# Binder replacements against a Curtobacterium TetR family protein

The target was a TetR family transcriptional regulator C-terminal domain-containing protein from an unclassified Curtobacterium.

Target sequence: SLASSADTSVDGADYYRSAYRRFRETIRAGLTADVRDGREPATMDPVRGAKQLLALYDGLRLQSLLTADTDVVDEFDRAATRMRRGWSEQYEQPTYWDIPIAPRT

Starting minibinder: MSLREVRELFRRVTGLPDADFAQLRLLVFASGAYQASSIPDQFIRVLDSFSPEELQRRFGSDGMERFKEALRRAR

Backbone model:
């Protein structure tokens, strides 16, 4: 039947998708509390922050598995620390990503 | 106690990969635990936010409870 073949594959994929979403939601909820409690500025977007922190972790974890020169702990700590500092500073991010700008170092 | 020393303690006590430690560090950054005055306290706060069942489910070992206890003794 349709249920038997789809259930095995779908249940496995659904489990991992659900676990991933729950983890990102944990991060978002924590960041939302930070904004609510004044630990982060009101202009920090917890949804965007959670996506960015998780993407940073996922990317560095992948690099650490595929290359010998990526220390996931050190690289994450450095990048996430910089990210948090950027959240607390006044920063006007360019809104015209499709317009070329000077190369960054 | 530095992040390096806490990382080394994590490896020694839990035997879990560095990626699992980095995940805990992410949770520190995504919570009020980041405000704690010491790095061990940051991790203790994160670990205290989970029940023992959640820690075992998430990481598959009781090493995380031992890590939390070791942090408390070392701070």
């Amino acid at each position: 039947s349709l249920a038997s073949s789809a259930d095995t594959s779908v249940d496995g994929a659904d489990y991992y998708r659900s676990a991933y979403r729950r983890f990102r939601e944990t991060i978002r909820a924590g960041l939302t509390a930070d904004v609510r409690d004044g630990r982060e500025p009101a202009t920090m977007d917890p949804v965007r922050g959670a996506k960015q922190l998780l993407a940073l972790y996922d990317g560095l974890r992948l690099q650490s598995l595929l290359t010998a020169d990526t220390d996931v702990v050190d690289e994450f700590d450095r990048a996430a620390t910089r990210m948090r500092r950027g959240w607390s500073e006044q920063y006007e991010q360019p809104t015209y990503w499709d317009i070329p700008i000077a190369p960054r170092t | 106690m530095s992040l390096r020393e806490v990382r080394e303690l994590f490896r020694r006590v839990t035997g879990l990969p560095d990626a699992d430690f980095a995940q805990l560090r992410l949770l520190v950054f995504a919570s009020g635990a980041y405000q704690a005055s010491s790095i061990p306290d940051q991790f203790i706060r994160v670990l205290d936010s989970f029940s023992p069942e959640e820690l075992q489910r998430r990481f598959g070992s009781d090493g995380m409870e031992r890590f939390k206890e070791a942090l408390r003794r070392a701070r």

All structures and binding effects were computed, and only experiments could confirm them.

## Helix 2 and the surrounding helices

The first candidate carried A30I, in binder helix 2, where alanine lay against target I27 and L31. Owing to this replacement, the modelled complex weakened. Isoleucine kept both partners, but binder R25 lost target F76 and binder L27 lost target F23, suggesting that the added bulk disturbed the helix's seating.

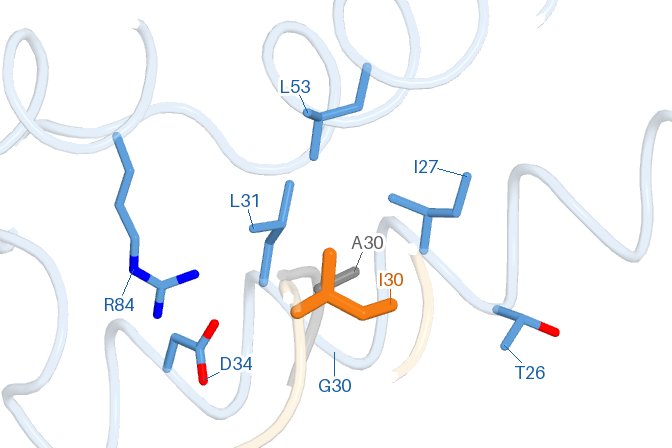
A30I near target I27 and L31, with the old side chain gray, the new one orange and target residues blue. In every panel, a dashed line is a polar contact in that particular model; only those that persist from model to model count as bonds in the text.

F29D replaced a helix 2 ring that touched target F76, A80, T81 and R84 and hydrogen-bonded to R84 through its backbone. Swapping in aspartate left a far weaker predicted binder. No reliable pose emerged, probably because a short, charged group could not replace the ring's nonpolar packing.

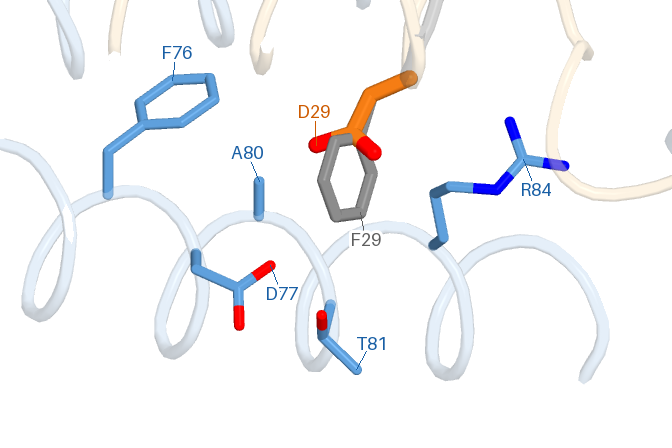
F29D laid onto the earlier pose, beside target F76, A80, T81 and R84.

In R7V+D18W, the original helix 1 arginine formed a salt bridge with target D71, the helix 2 aspartate sat near that same negative charge, and both touched target V73. Binding was evaluated for the pair, which hurt it in the prediction. The pose changed: binder V7 had no stable partner, while W18 met target G30 and made a backbone hydrogen bond to target D34. Either replacement could have driven the shift.

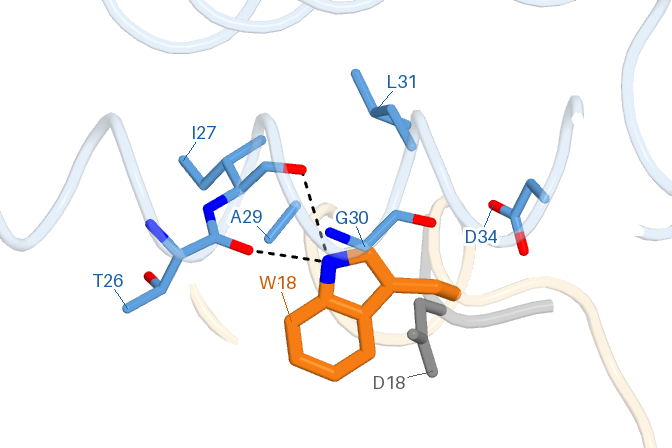
D18W near target G30 and D34, with the old binder laid onto the new pose.

P40V changed a helix 3 proline that had no lasting contact with the target. With this replacement, the modelled complex stayed about as strong as before. Valine also stayed off the interface, which likely explained the tolerance.

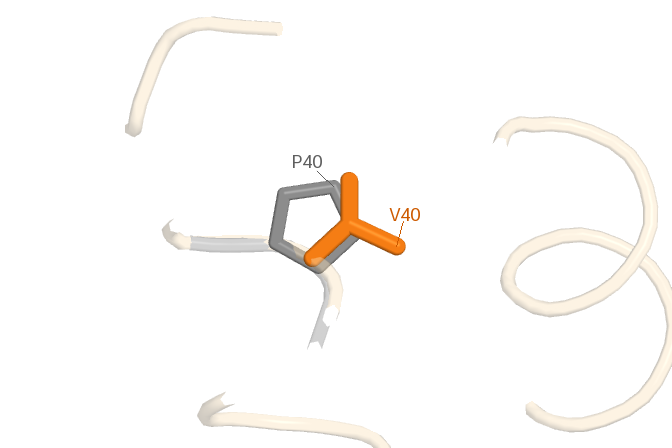
P40V, with no target residue close enough to be drawn.

L26K+R58K altered a helix 2 leucine nestled among target F23, I27, Y57 and F76, and a helix 4 arginine that grazed target F23 and T26. Swapping in both lysines gave a much weaker predicted binder, with no dependable pose. Placing a charge in the leucine's hydrophobic site was the likelier cause, although neither replacement was tested alone.

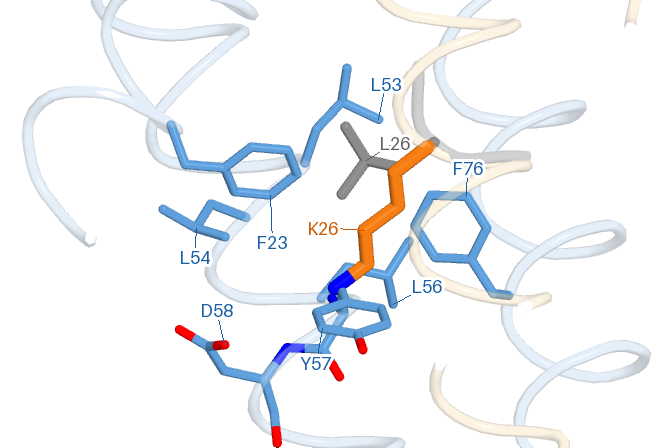
L26K laid onto the earlier pose, near target F23, L53, Y57 and F76.

F29Y added a hydroxyl to the binder ring lying on target F76, A80, T81 and R84. Computed binding suffered greatly. Tyrosine kept those contacts and gained hydrogen bonds to target D77 and T81, while binder L26 reached target L53. The contacts did not explain the loss, though burying a polar group may have cost more than the bonds returned.

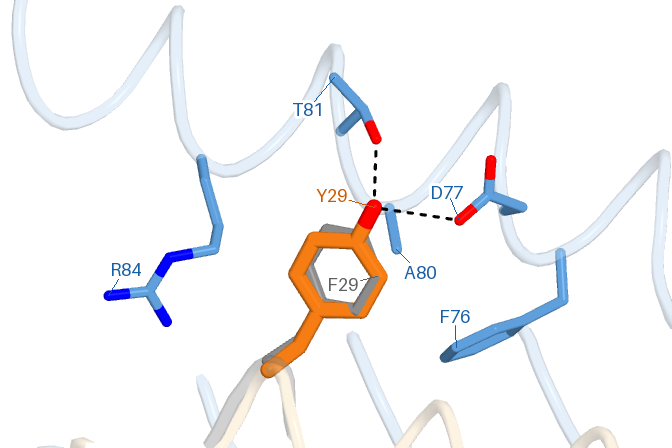
F29Y beside target F76, D77, A80, T81 and R84.

R58F replaced the helix 4 arginine that brushed target F23 and T26. Owing to this replacement, the modelled complex weakened sharply. The ring settled against target R22 and F23, so the contacts offered no clear reason.

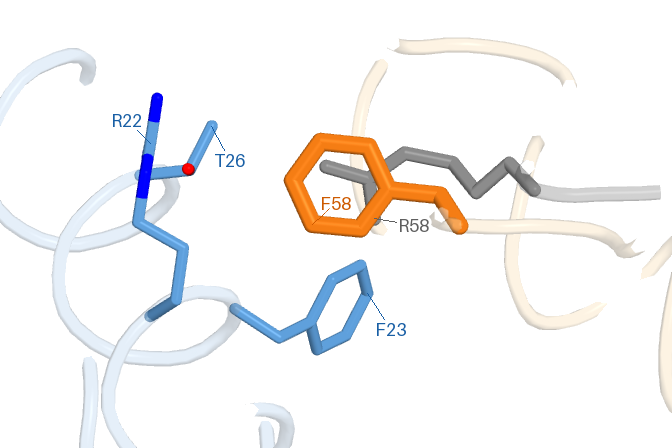
R58F near target R22, F23 and T26.

## Helix 2 along the target's aromatic patch

A19D changed a binder alanine that touched target R61 and hydrogen-bonded through its backbone to target Y57. Swapping in aspartate left a weaker predicted binder. It formed a salt bridge with R61, and binder Q23 gained a hydrogen bond to Y57, but the backbone bond vanished and binder R25 lost target F76. The larger side chain may have shifted the helix.

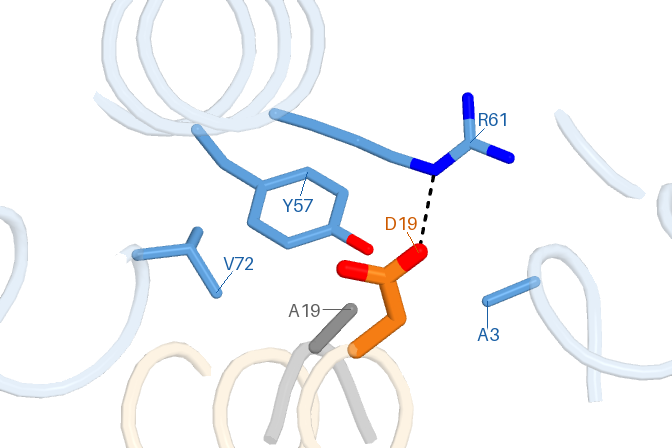
A19D near target Y57, R61 and V72.

L3Y+F29D combined a replacement in helix 1, where leucine rested on target D77, with removal of the ring that met target F76, A80, T81 and R84. The pair badly hurt computed binding, and no trustworthy pose was found. F29D alone had done the same, so little could be learned about L3Y.

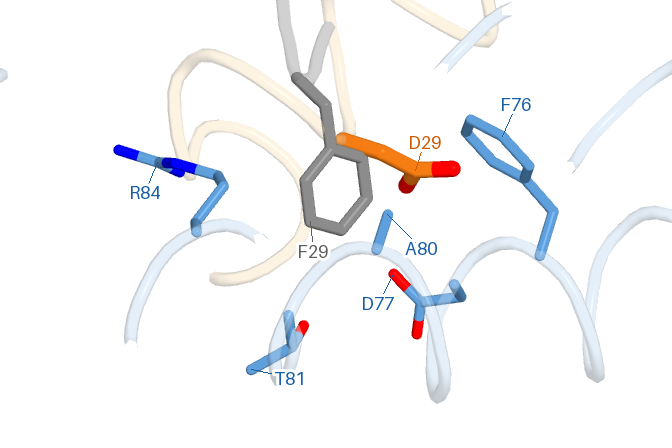
F29D near target F76, A80, T81 and R84.

In Q23F+A30S, the binder's glutamine had touched target F23 and Y57, and its alanine target I27 and L31. With these replacements, the modelled complex weakened. The new phenylalanine kept the same partners and binder L26 gained target L53, but serine lost L31. A polar group may have suited that hydrophobic spot poorly, though the two effects were not separated.

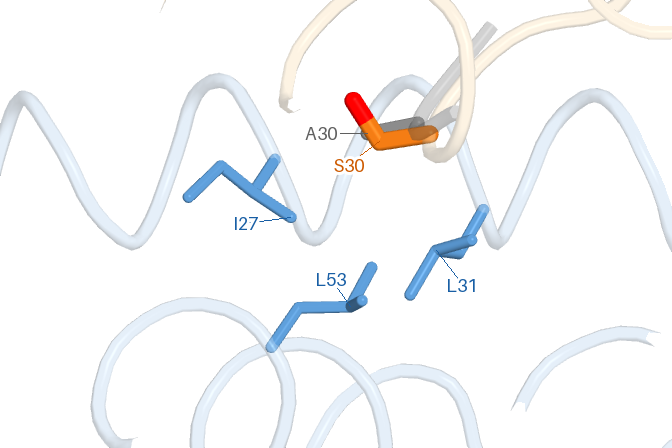
A30S near target I27, L31 and L53.

A19L enlarged the binder alanine beside target Y57 and R61. Swapping in leucine gave a poorer predicted binder, even though it kept both interactions and reached target V72. The contacts alone did not account for this, but together with A19D it suggested a preference for a small residue.

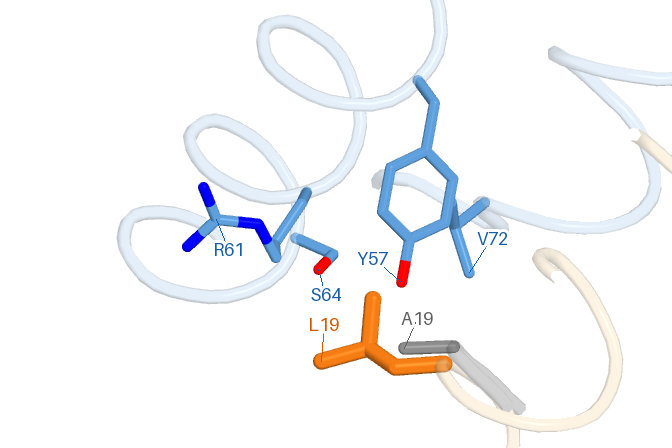
A19L near target Y57, R61 and V72.

A22I replaced a binder alanine tucked against target Y57, V72 and V73. Binding was evaluated, and the replacement was predicted to hurt it. Isoleucine added target F76, but binder A19 lost its backbone bond to Y57 and binder D18 moved away from target D71. The branched side chain probably pushed this end of the helix outward.

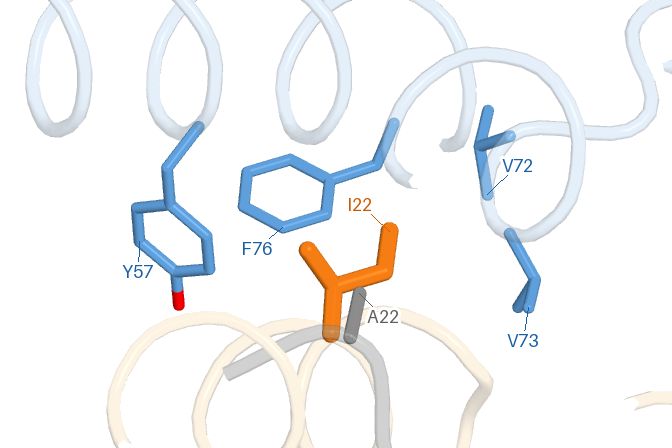
A22I among target Y57, V72, V73 and F76.

## Contacts around target V73 and D77

R25Y replaced a helix 2 arginine that lay on target F76 and formed a salt bridge with target D77. Owing to this replacement, the modelled complex strengthened, and the candidate became the current lead. Tyrosine packed against both residues and hydrogen-bonded to D77, while binder F29 gained target L53 and binder D18 left target V73. A ring with a polar tip plausibly suited the adjoining aromatic and acidic side chains.

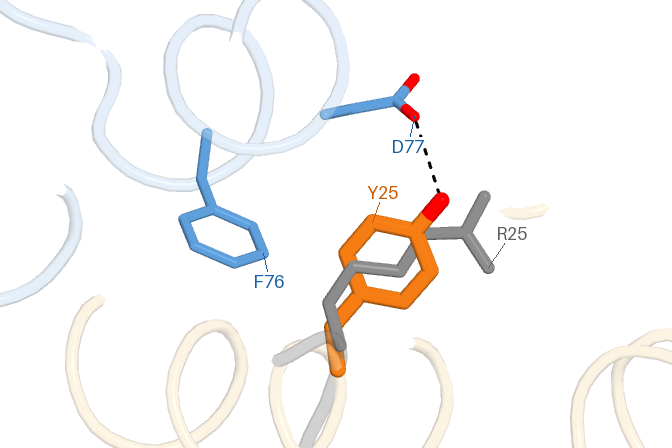
R25Y beside target F76 and D77.

Y25R+Y34G removed that tyrosine from target F76 and D77, along with a binder loop tyrosine resting on target R84. Swapping in the pair left a weaker predicted binder than the current lead. Arginine resumed its earlier contacts, and glycine made no steady ones. The reversal probably contributed, leaving the share of Y34G uncertain.

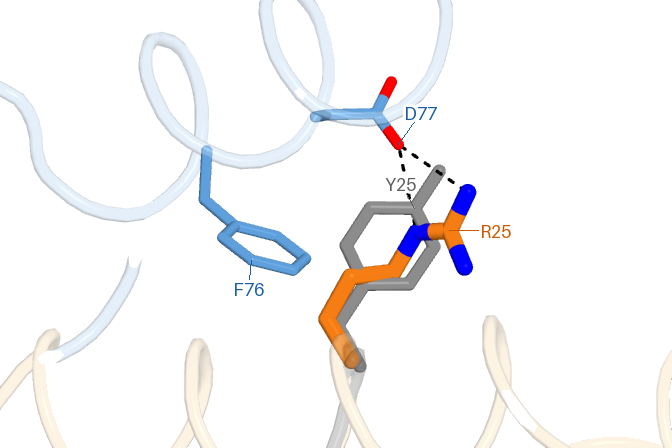
Y25R beside target F76 and D77.

F21M changed a helix 2 phenylalanine that leaned on target V73. The replacement hurt computed binding. Methionine still touched V73, so the contacts gave no explanation, although a rigid ring may have packed better than a flexible chain.

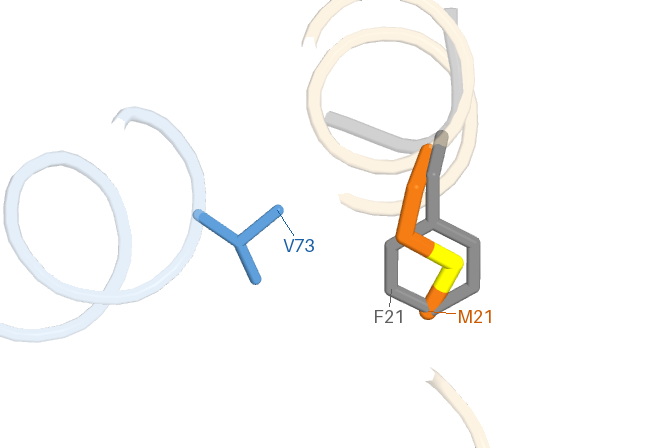
F21M beside target V73.

## The binder loop and the surface near target R84

Y34L+I39L altered the binder's loop tyrosine on target R84 and a helix 3 isoleucine with no persistent target contact. Owing to the pair, the modelled complex strengthened, and this candidate became the current lead. Binder L34 only skimmed R84, and L39 remained off the interface. The contacts did not explain the gain, and neither replacement could be credited alone.

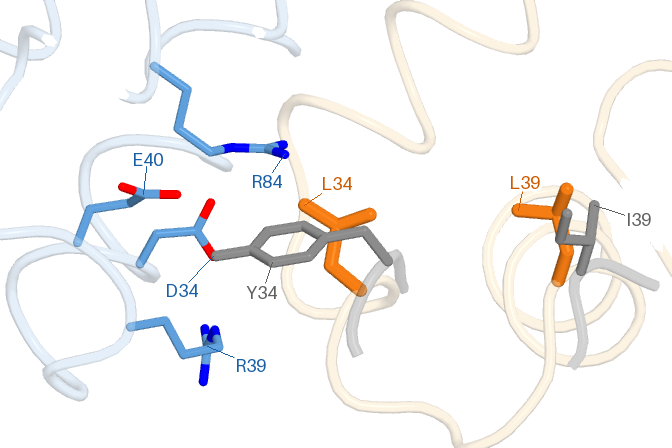
Y34L+I39L, with target D34, R39, E40 and R84.

Q35R replaced a binder loop glutamine that touched target R39. Swapping in arginine gave a stronger predicted binder, which was carried forward as the current lead. Arginine formed a salt bridge with target E40. This apparently outweighed both its nearness to the positive target R84 and the loss of a backbone hydrogen bond between binder A30 and target L31.

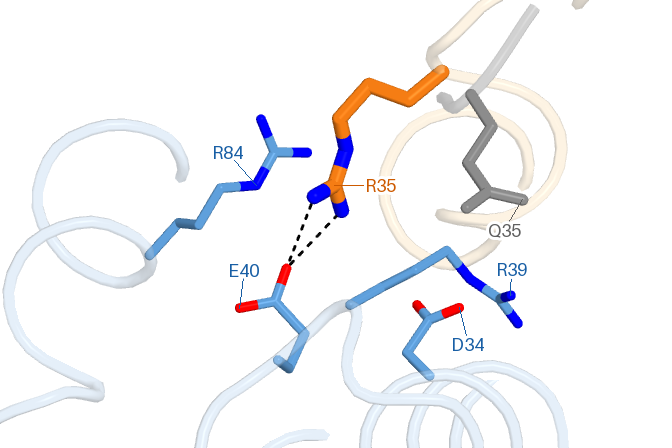
Q35R near target R39, E40 and R84.

F29A removed the binder ring that now lay against target L53, A80, T81 and R84. The replacement severely hurt computed binding. Alanine scarcely reached R84, although binder D18 regained target V73 and binder A33 made a backbone hydrogen bond to target D34. These additions presumably could not make up for the vacated site.

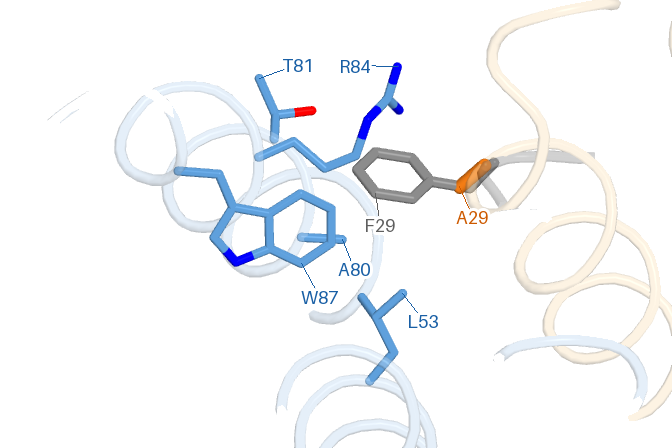
F29A near target L53, A80, T81 and R84.

F29D+R57Y replaced the same ring and a helix 4 arginine in faint contact with target Y15. Owing to the pair, the modelled complex weakened greatly. Aspartate kept the backbone bond and formed a salt bridge with target R84, and the new tyrosine touched target Y15 and A19. However, the ring's packing was gone, as was the bridge from binder R35 to target E40. Given the earlier results, F29D was the likely cause.

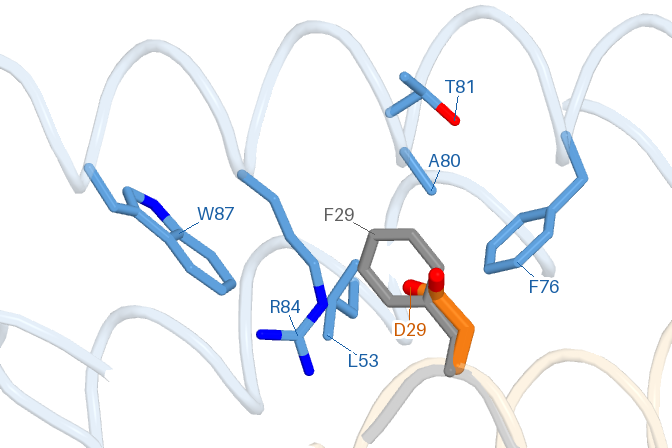
F29D near target L53, F76, A80, T81 and R84.

## The resulting interface

The best design carried R25Y+Y34L+Q35R+I39L. Its interface was modelled with confidence, and it was predicted to bind far better than the starting design.

Final sequence: MSLREVRELFRRVTGLPDADFAQLYLLVFASGALRASSLPDQFIRVLDSFSPEELQRRFGSDGMERFKEALRRAR

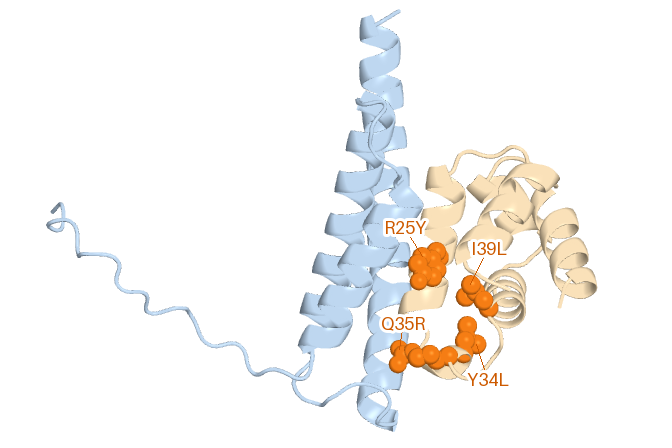
The whole final complex, with the target pale blue, the binder pale orange and side chains that differ from the start as orange spheres.

The predictions favored an interface carried by binder helix 2. Position 29 needed phenylalanine against target L53, A80, T81 and R84, since aspartate, alanine and even tyrosine fared far worse. Binder L26 occupied the hydrophobic site formed by target F23, I27, L53, L54, Y57 and F76, and probably needed to stay nonpolar. Alanine was preferred at binder positions 19, 22 and 30, where larger residues were predicted to weaken binding.

Around this core, the models favored binder F21 on target V73, binder Y25 across target F76 and D77, and binder R35 paired with target E40. Binder L34 and L39 were supported only as a pair. The changes to avoid, by these predictions, were charge or added polarity in the core, bulk at the close-fitting alanines, and phenylalanine at binder position 58. Extra hydrogen bonds and salt bridges did not rescue candidates that gave up the preferred core side chains.